# Editing a minibinder against a bacterial sulfur carrier

The target, a bacterial molybdopterin synthase sulfur carrier subunit: MKIELLLFASLKEKVGKSQVVVETNEHCTVQSLLDALFIQHPATNPFAKSIVVSVNREFADRGQVIQANDEVAIFPPVSGG

The starting binder, a 91-residue helical protein: NEEKERAEKFIDKLLDMIENALDNPDLDVEVVVDIFEYMIKILIEDGIKNKKLIKRAKKVIKRFQKRFEKRLNDDQKKRLDYFLKMADKLQ

The binder's first helix lies against target S54 and R57 to F59. The following loop runs beside the target's tail, V78 to G80, and the second helix covers a largely hydrophobic patch including target L6, F8, A9 and F75.

All structures and binding changes here are computed, not measured. Each mutant is compared with the working design, the best binder so far.

## Mutant 1

Imagine the binder with F10→A, N24→Q and D26→A. How would its affinity compare? It is predicted to be far lower.

No reliable complex emerges. Binder F10 originally rests against target S54, R57, E58 and F59, while binder N24 and D26 hydrogen-bond to the tail. Alanine cannot fill the ring's space, a plausible cause, though the loop edits may contribute.

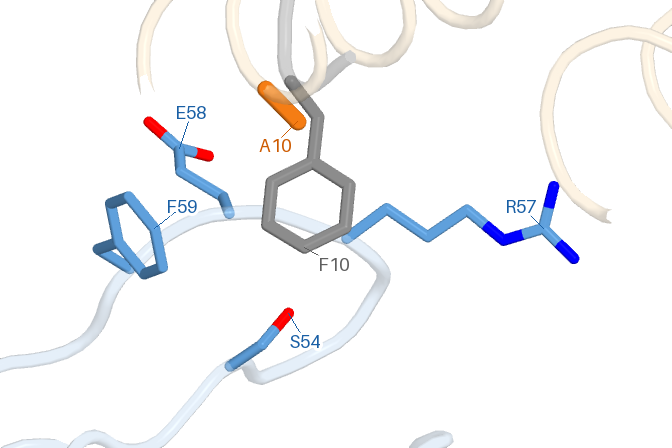
F10→A beside target S54, R57, E58 and F59, with the old side chain gray, the new one orange and target residues blue. In every panel, a dashed line is a polar contact in that particular model; the text follows the consensus of the predictions, so the two can differ.

## Mutant 2

Do L14→N, D26→N and Y38→M gain or lose affinity? They lose a great deal, by prediction.

The binder's placement becomes uncertain. Its Y38 normally contacts target L6, F8, A73 and F75 and hydrogen-bonds to E71; methionine offers neither ring nor hydroxyl. Asparagine also replaces the binder's hydrophobic L14 beside target F59. Either change could hurt.

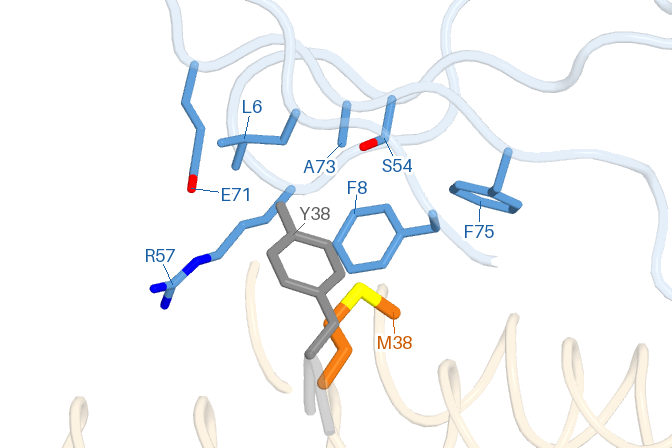
Y38→M among target L6, F8, S54, R57, E71, A73 and F75.

## Mutant 3

Is the mutant with F10→W, A21→Y and D26→E worth pursuing? Not for binding, which is predicted to be about unchanged.

Tryptophan keeps phenylalanine's partners, suggesting that another aromatic fits. Binder Y21 adds contact with target V78 and S79, but E26 loses the backbone hydrogen bond to target G80, and binder K13 and L14 leave target F59. Gains and losses may cancel.

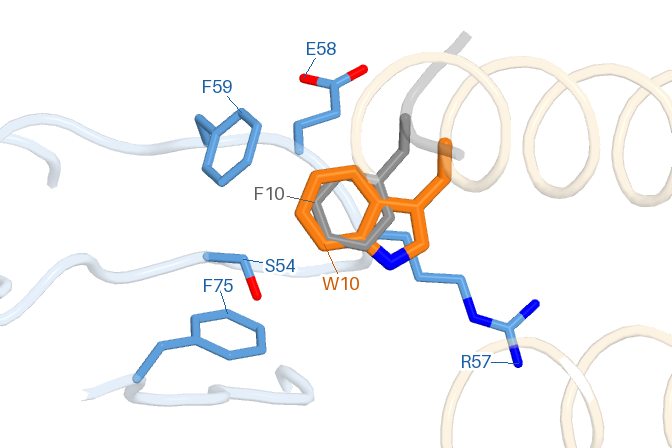
F10→W near target S54, R57, E58, F59 and F75.

## Mutant 4

Would F10→E, L14→I and D26→L make a stronger or weaker candidate? Much weaker, the prediction suggests.

There is no dependable new structure to inspect. Glutamate puts a negative charge near target E58 where a ring once packed, which probably costs, although the other edits cannot be cleared.

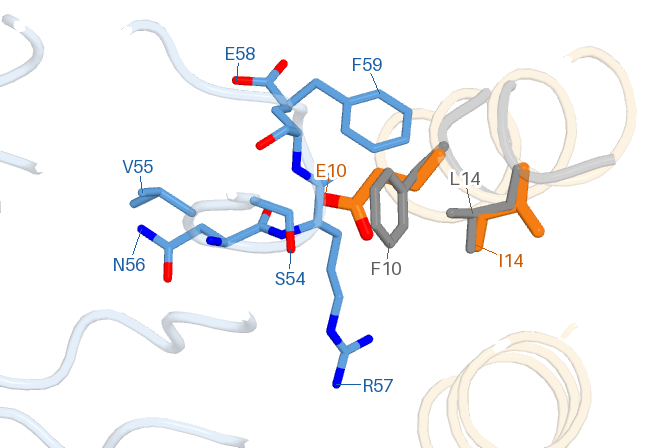
F10→E and L14→I, laid onto the earlier design's pose, beside target S54 through F59.

## Mutant 5

Are A21→Q, E45→L and D46→A an improvement or a regression? Neither: modelled binding is on par.

Binder E45 and D46 both give up salt bridges to target R57, while binder Q21 settles against target V78 and S79. Perhaps those bridges are worth little, as is common near water, or the new contact compensates.

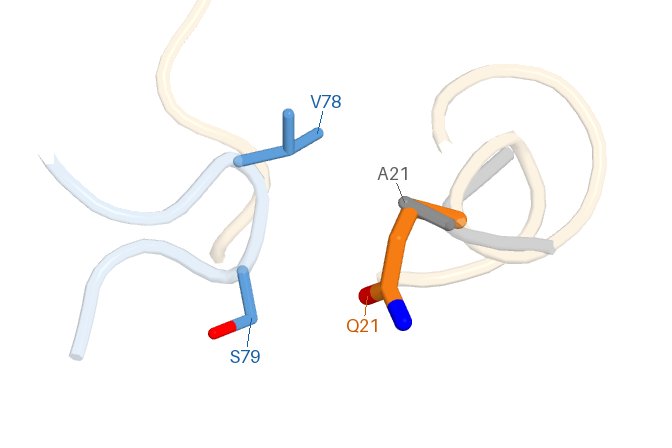
A21→Q beside target V78 and S79.

## Mutant 6

Do D26→A, E30→Y and V32→M enhance affinity? No, predicted affinity is diminished.

Binder A26 retains the backbone bond to target G80, Y30 still touches target A9, and M32 reaches target V78. However, binder L27 loses target V78 and binder Y38 loses target L6. The bulkier newcomers may unsettle the existing fit.

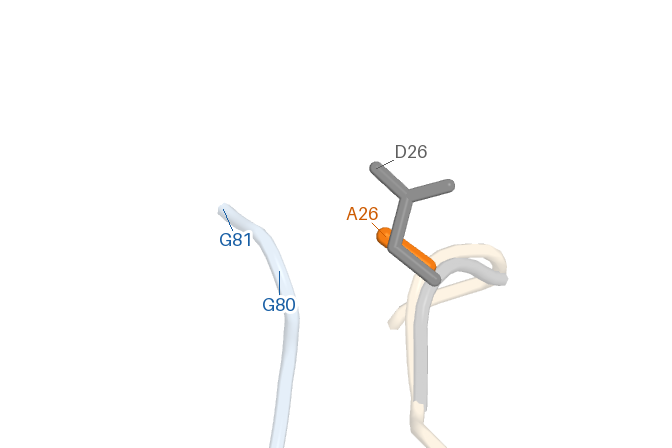
D26→A beside target G80 and G81.

## Mutant 7

Suppose we make F10→L, M17→F and D28→N. Where does affinity land? Far below the working design's, by prediction.

The binding arrangement is unresolved. Leucine removes the ring at position 10, phenylalanine stiffens a binder side chain touching target F59 and V78, and position 28 bonds to V78 through its backbone. The ring's loss is again a suspect, but is not isolated.

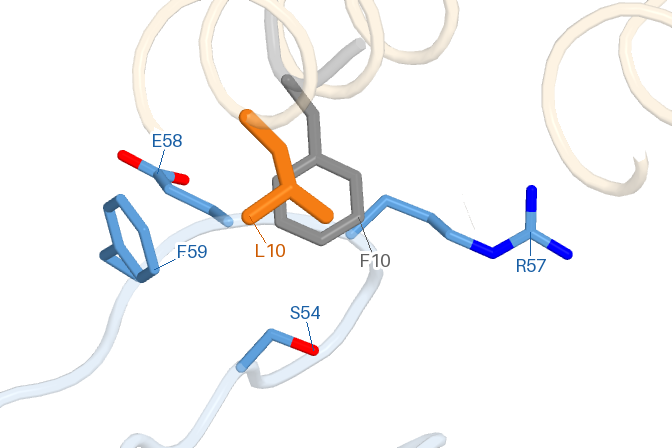
F10→L against target S54, R57, E58 and F59.

## Mutant 8

Can you tell whether F10→M, A21→K and D34→L gain or lose affinity? They are expected to lose heavily.

No convincing complex forms. Binder D34 ordinarily lies against target F8, hydrogen-bonds to A9's backbone and pairs with K12. Leucine can make neither polar interaction, and that may compound the missing ring at position 10.

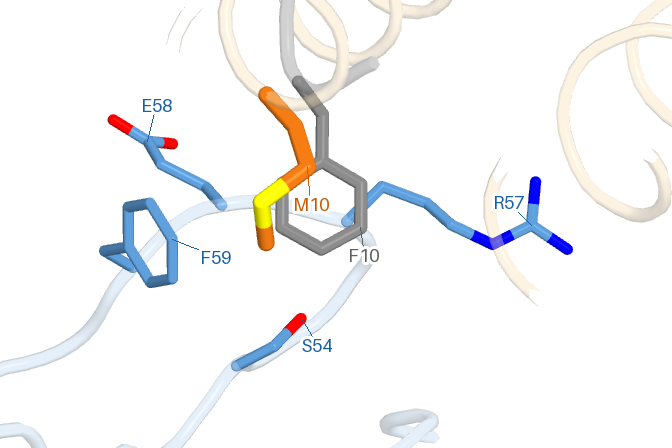
F10→M against target S54, R57, E58 and F59.

## Mutant 9

Are V32→F, I42→E and E45→Y worth pursuing? No, computed binding is much worse.

The binder finds no trustworthy position. Its I42 had rested on target R57, where glutamate might seem attractive but sacrifices hydrophobic contact. Phenylalanine at 32 may also crowd the fit. Losing E45's salt bridge seems an insufficient explanation, given mutant 5.

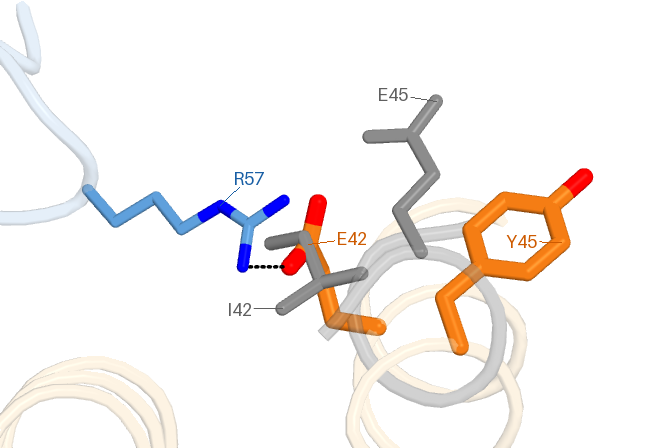
I42→E and E45→Y beside target R57.

## Mutant 10

Is a candidate with F10→L, A21→R and D26→K stronger or weaker? Far weaker, it seems from the model.

Binder L10 keeps phenylalanine's partners, K26 keeps the backbone bond to target G80, and R21 reaches target V78. Yet binder M17 leaves target F59, binder Y38 leaves target L6, and binder E30 approaches the like-charged target E13. Touching the same residues evidently need not mean fitting equally well.

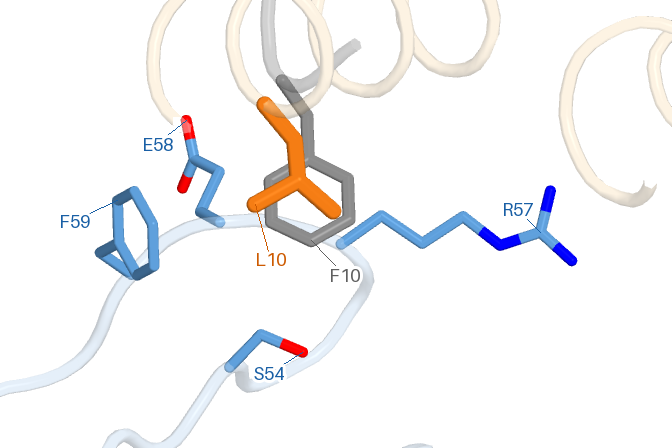
F10→L with target S54, R57, E58 and F59.

## Mutant 11

Do K13→F, L27→F and V32→A amount to an improvement or a regression? A predicted regression.

The new rings keep their predecessors' partners, target F59 and V78 respectively, while binder A32 has no lasting contact. Binder L14 and M17 leave target F59 as binder F10 and L14 meet target F75, hinting that the first helix shifts unfavorably.

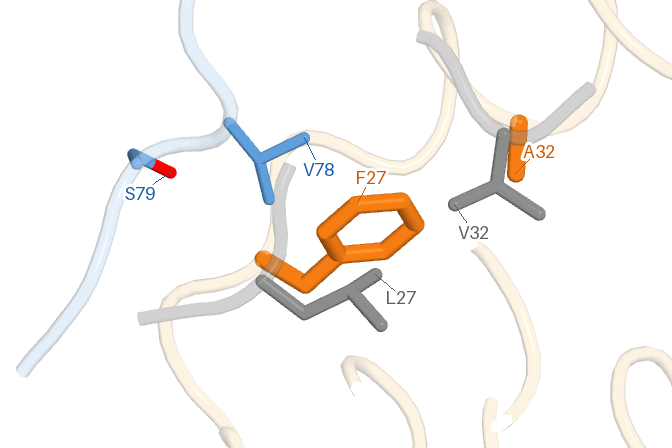
L27→F and V32→A near target V78 and S79.

## Mutant 12

Is affinity enhanced by R6→Y, D26→Q and L27→F? No, it is predicted to fall sharply.

The model cannot place this binder with any certainty. Tyrosine removes a positive charge beside target E58, and phenylalanine again adds bulk beside target V78. The old contacts cannot tell us which edit matters most.

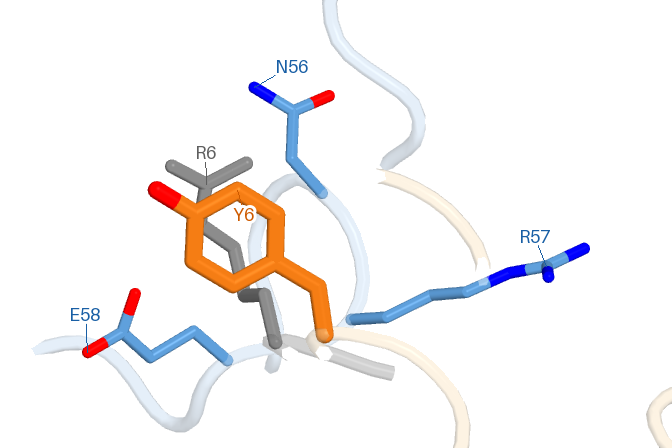
R6→Y near target N56, R57 and E58.

## Mutant 13

Picture a binder differing only by K13→W, D34→Y and Y38→I. How does its affinity compare? The computed affinity is much lower.

No credible arrangement appears. Tyrosine cannot reproduce binder D34's salt bridge to target K12, and isoleucine lacks binder Y38's reach and hydrogen bond to target E71. Tryptophan may also crowd target F59.

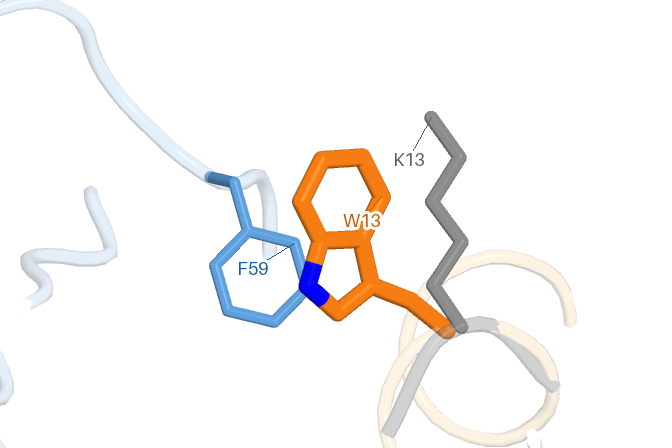
K13→W, laid onto the earlier design's pose, beside target F59.

## Mutant 14

Would you expect a gain or a loss from F10→L, L27→K and D28→E? The prediction is a large loss.

The complex is poorly defined. Lysine puts a charge where binder L27 covered the hydrophobic target V78, and position 10 again lacks a ring. Both are plausible costs.

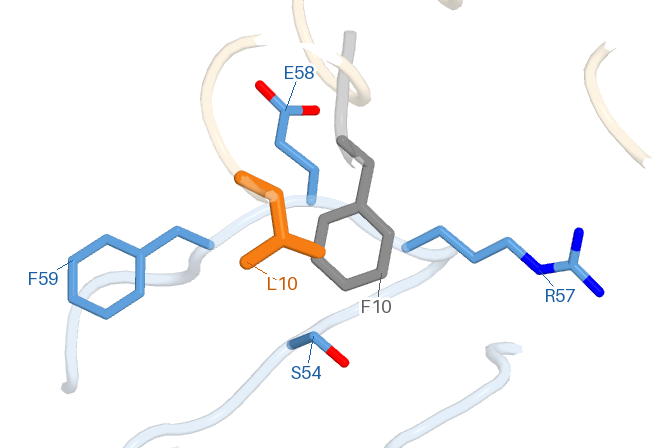
F10→L facing target S54, R57, E58 and F59.

## Mutant 15

Should we pursue A21→N, E30→M and V31→L? Yes, predicted binding is far better, and this becomes the working design.

Binder M30 keeps target A9 and adds E13, replacing an acid near an acidic residue with a flexible, neutral chain. Binder L31 retains target A9, P76 and V78, perhaps filling that space better. Binder N21 now rests on target V78, although binder M17 loses target F59. No edit can take sole credit.

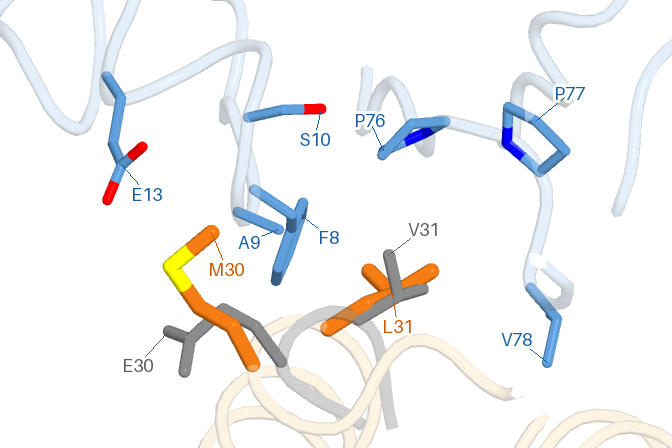
V31→L and E30→M among target F8, A9, S10, E13, P76, P77 and V78.

## Mutant 16

Do K13→Q, M17→A and D28→N give a stronger or weaker candidate than the new working design? Stronger, by prediction, so these edits are kept too.

Binder N28 preserves the backbone bond to target V78, packs against it and adds a hydrogen bond to P77's backbone; unlike aspartate, its amide can donate one. Binder Q13 stays on target F59, A17 only grazes target V78, and L31 gains target F75. The new bond may help, though the same edit does not rescue mutant 7.

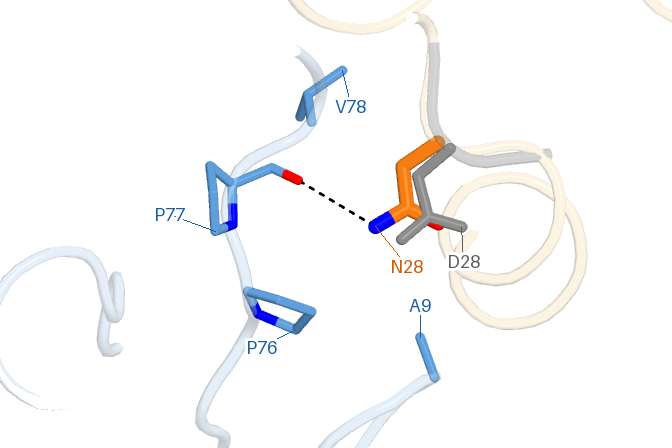
D28→N near target A9, P76, P77 and V78.

## What this target wants

Mutant 16 is the best design overall, predicted to bind far better than the start. It carries K13→Q, M17→A, A21→N, D28→N, E30→M and V31→L.

Its sequence: NEEKERAEKFIDQLLDAIENNLDNPDLNVMLVVDIFEYMIKILIEDGIKNKKLIKRAKKVIKRFQKRFEKRLNDDQKKRLDYFLKMADKLQ

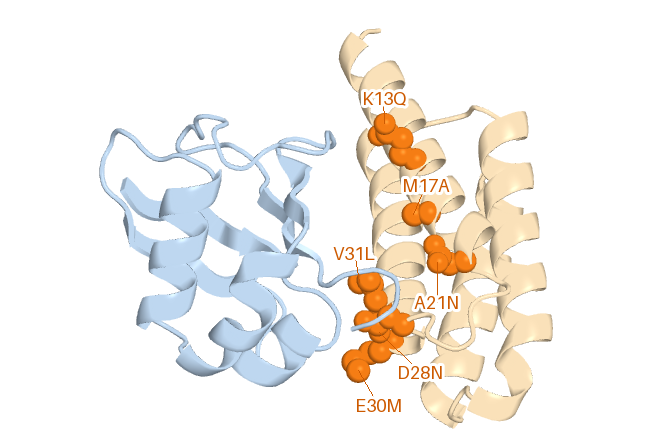
The final complex, target pale blue and binder pale orange, with side chains that differ from the start as orange spheres.

Because edits come in threes, each preference is an inference. The predictions favor an aromatic at binder position 10, against target S54, R57 and F59. They favor keeping binder Y38 on the hydrophobic patch, bonded to target E71, and binder D34 paired with target K12 and A9's backbone.

Along the target's tail, they favor the loop's backbone hydrogen bonds, with leucine at binder position 27 and asparagine at 21 and 28. Nearby, methionine at 30 and leucine at 31 appear to suit target A9 and its neighbors. The salt bridges to target R57 look more negotiable.

The changes to avoid, judging by the mutants that contain them, are nonaromatic residues at binder position 10, large rings at 13 or 27, and replacements for V32, D34, Y38 or I42.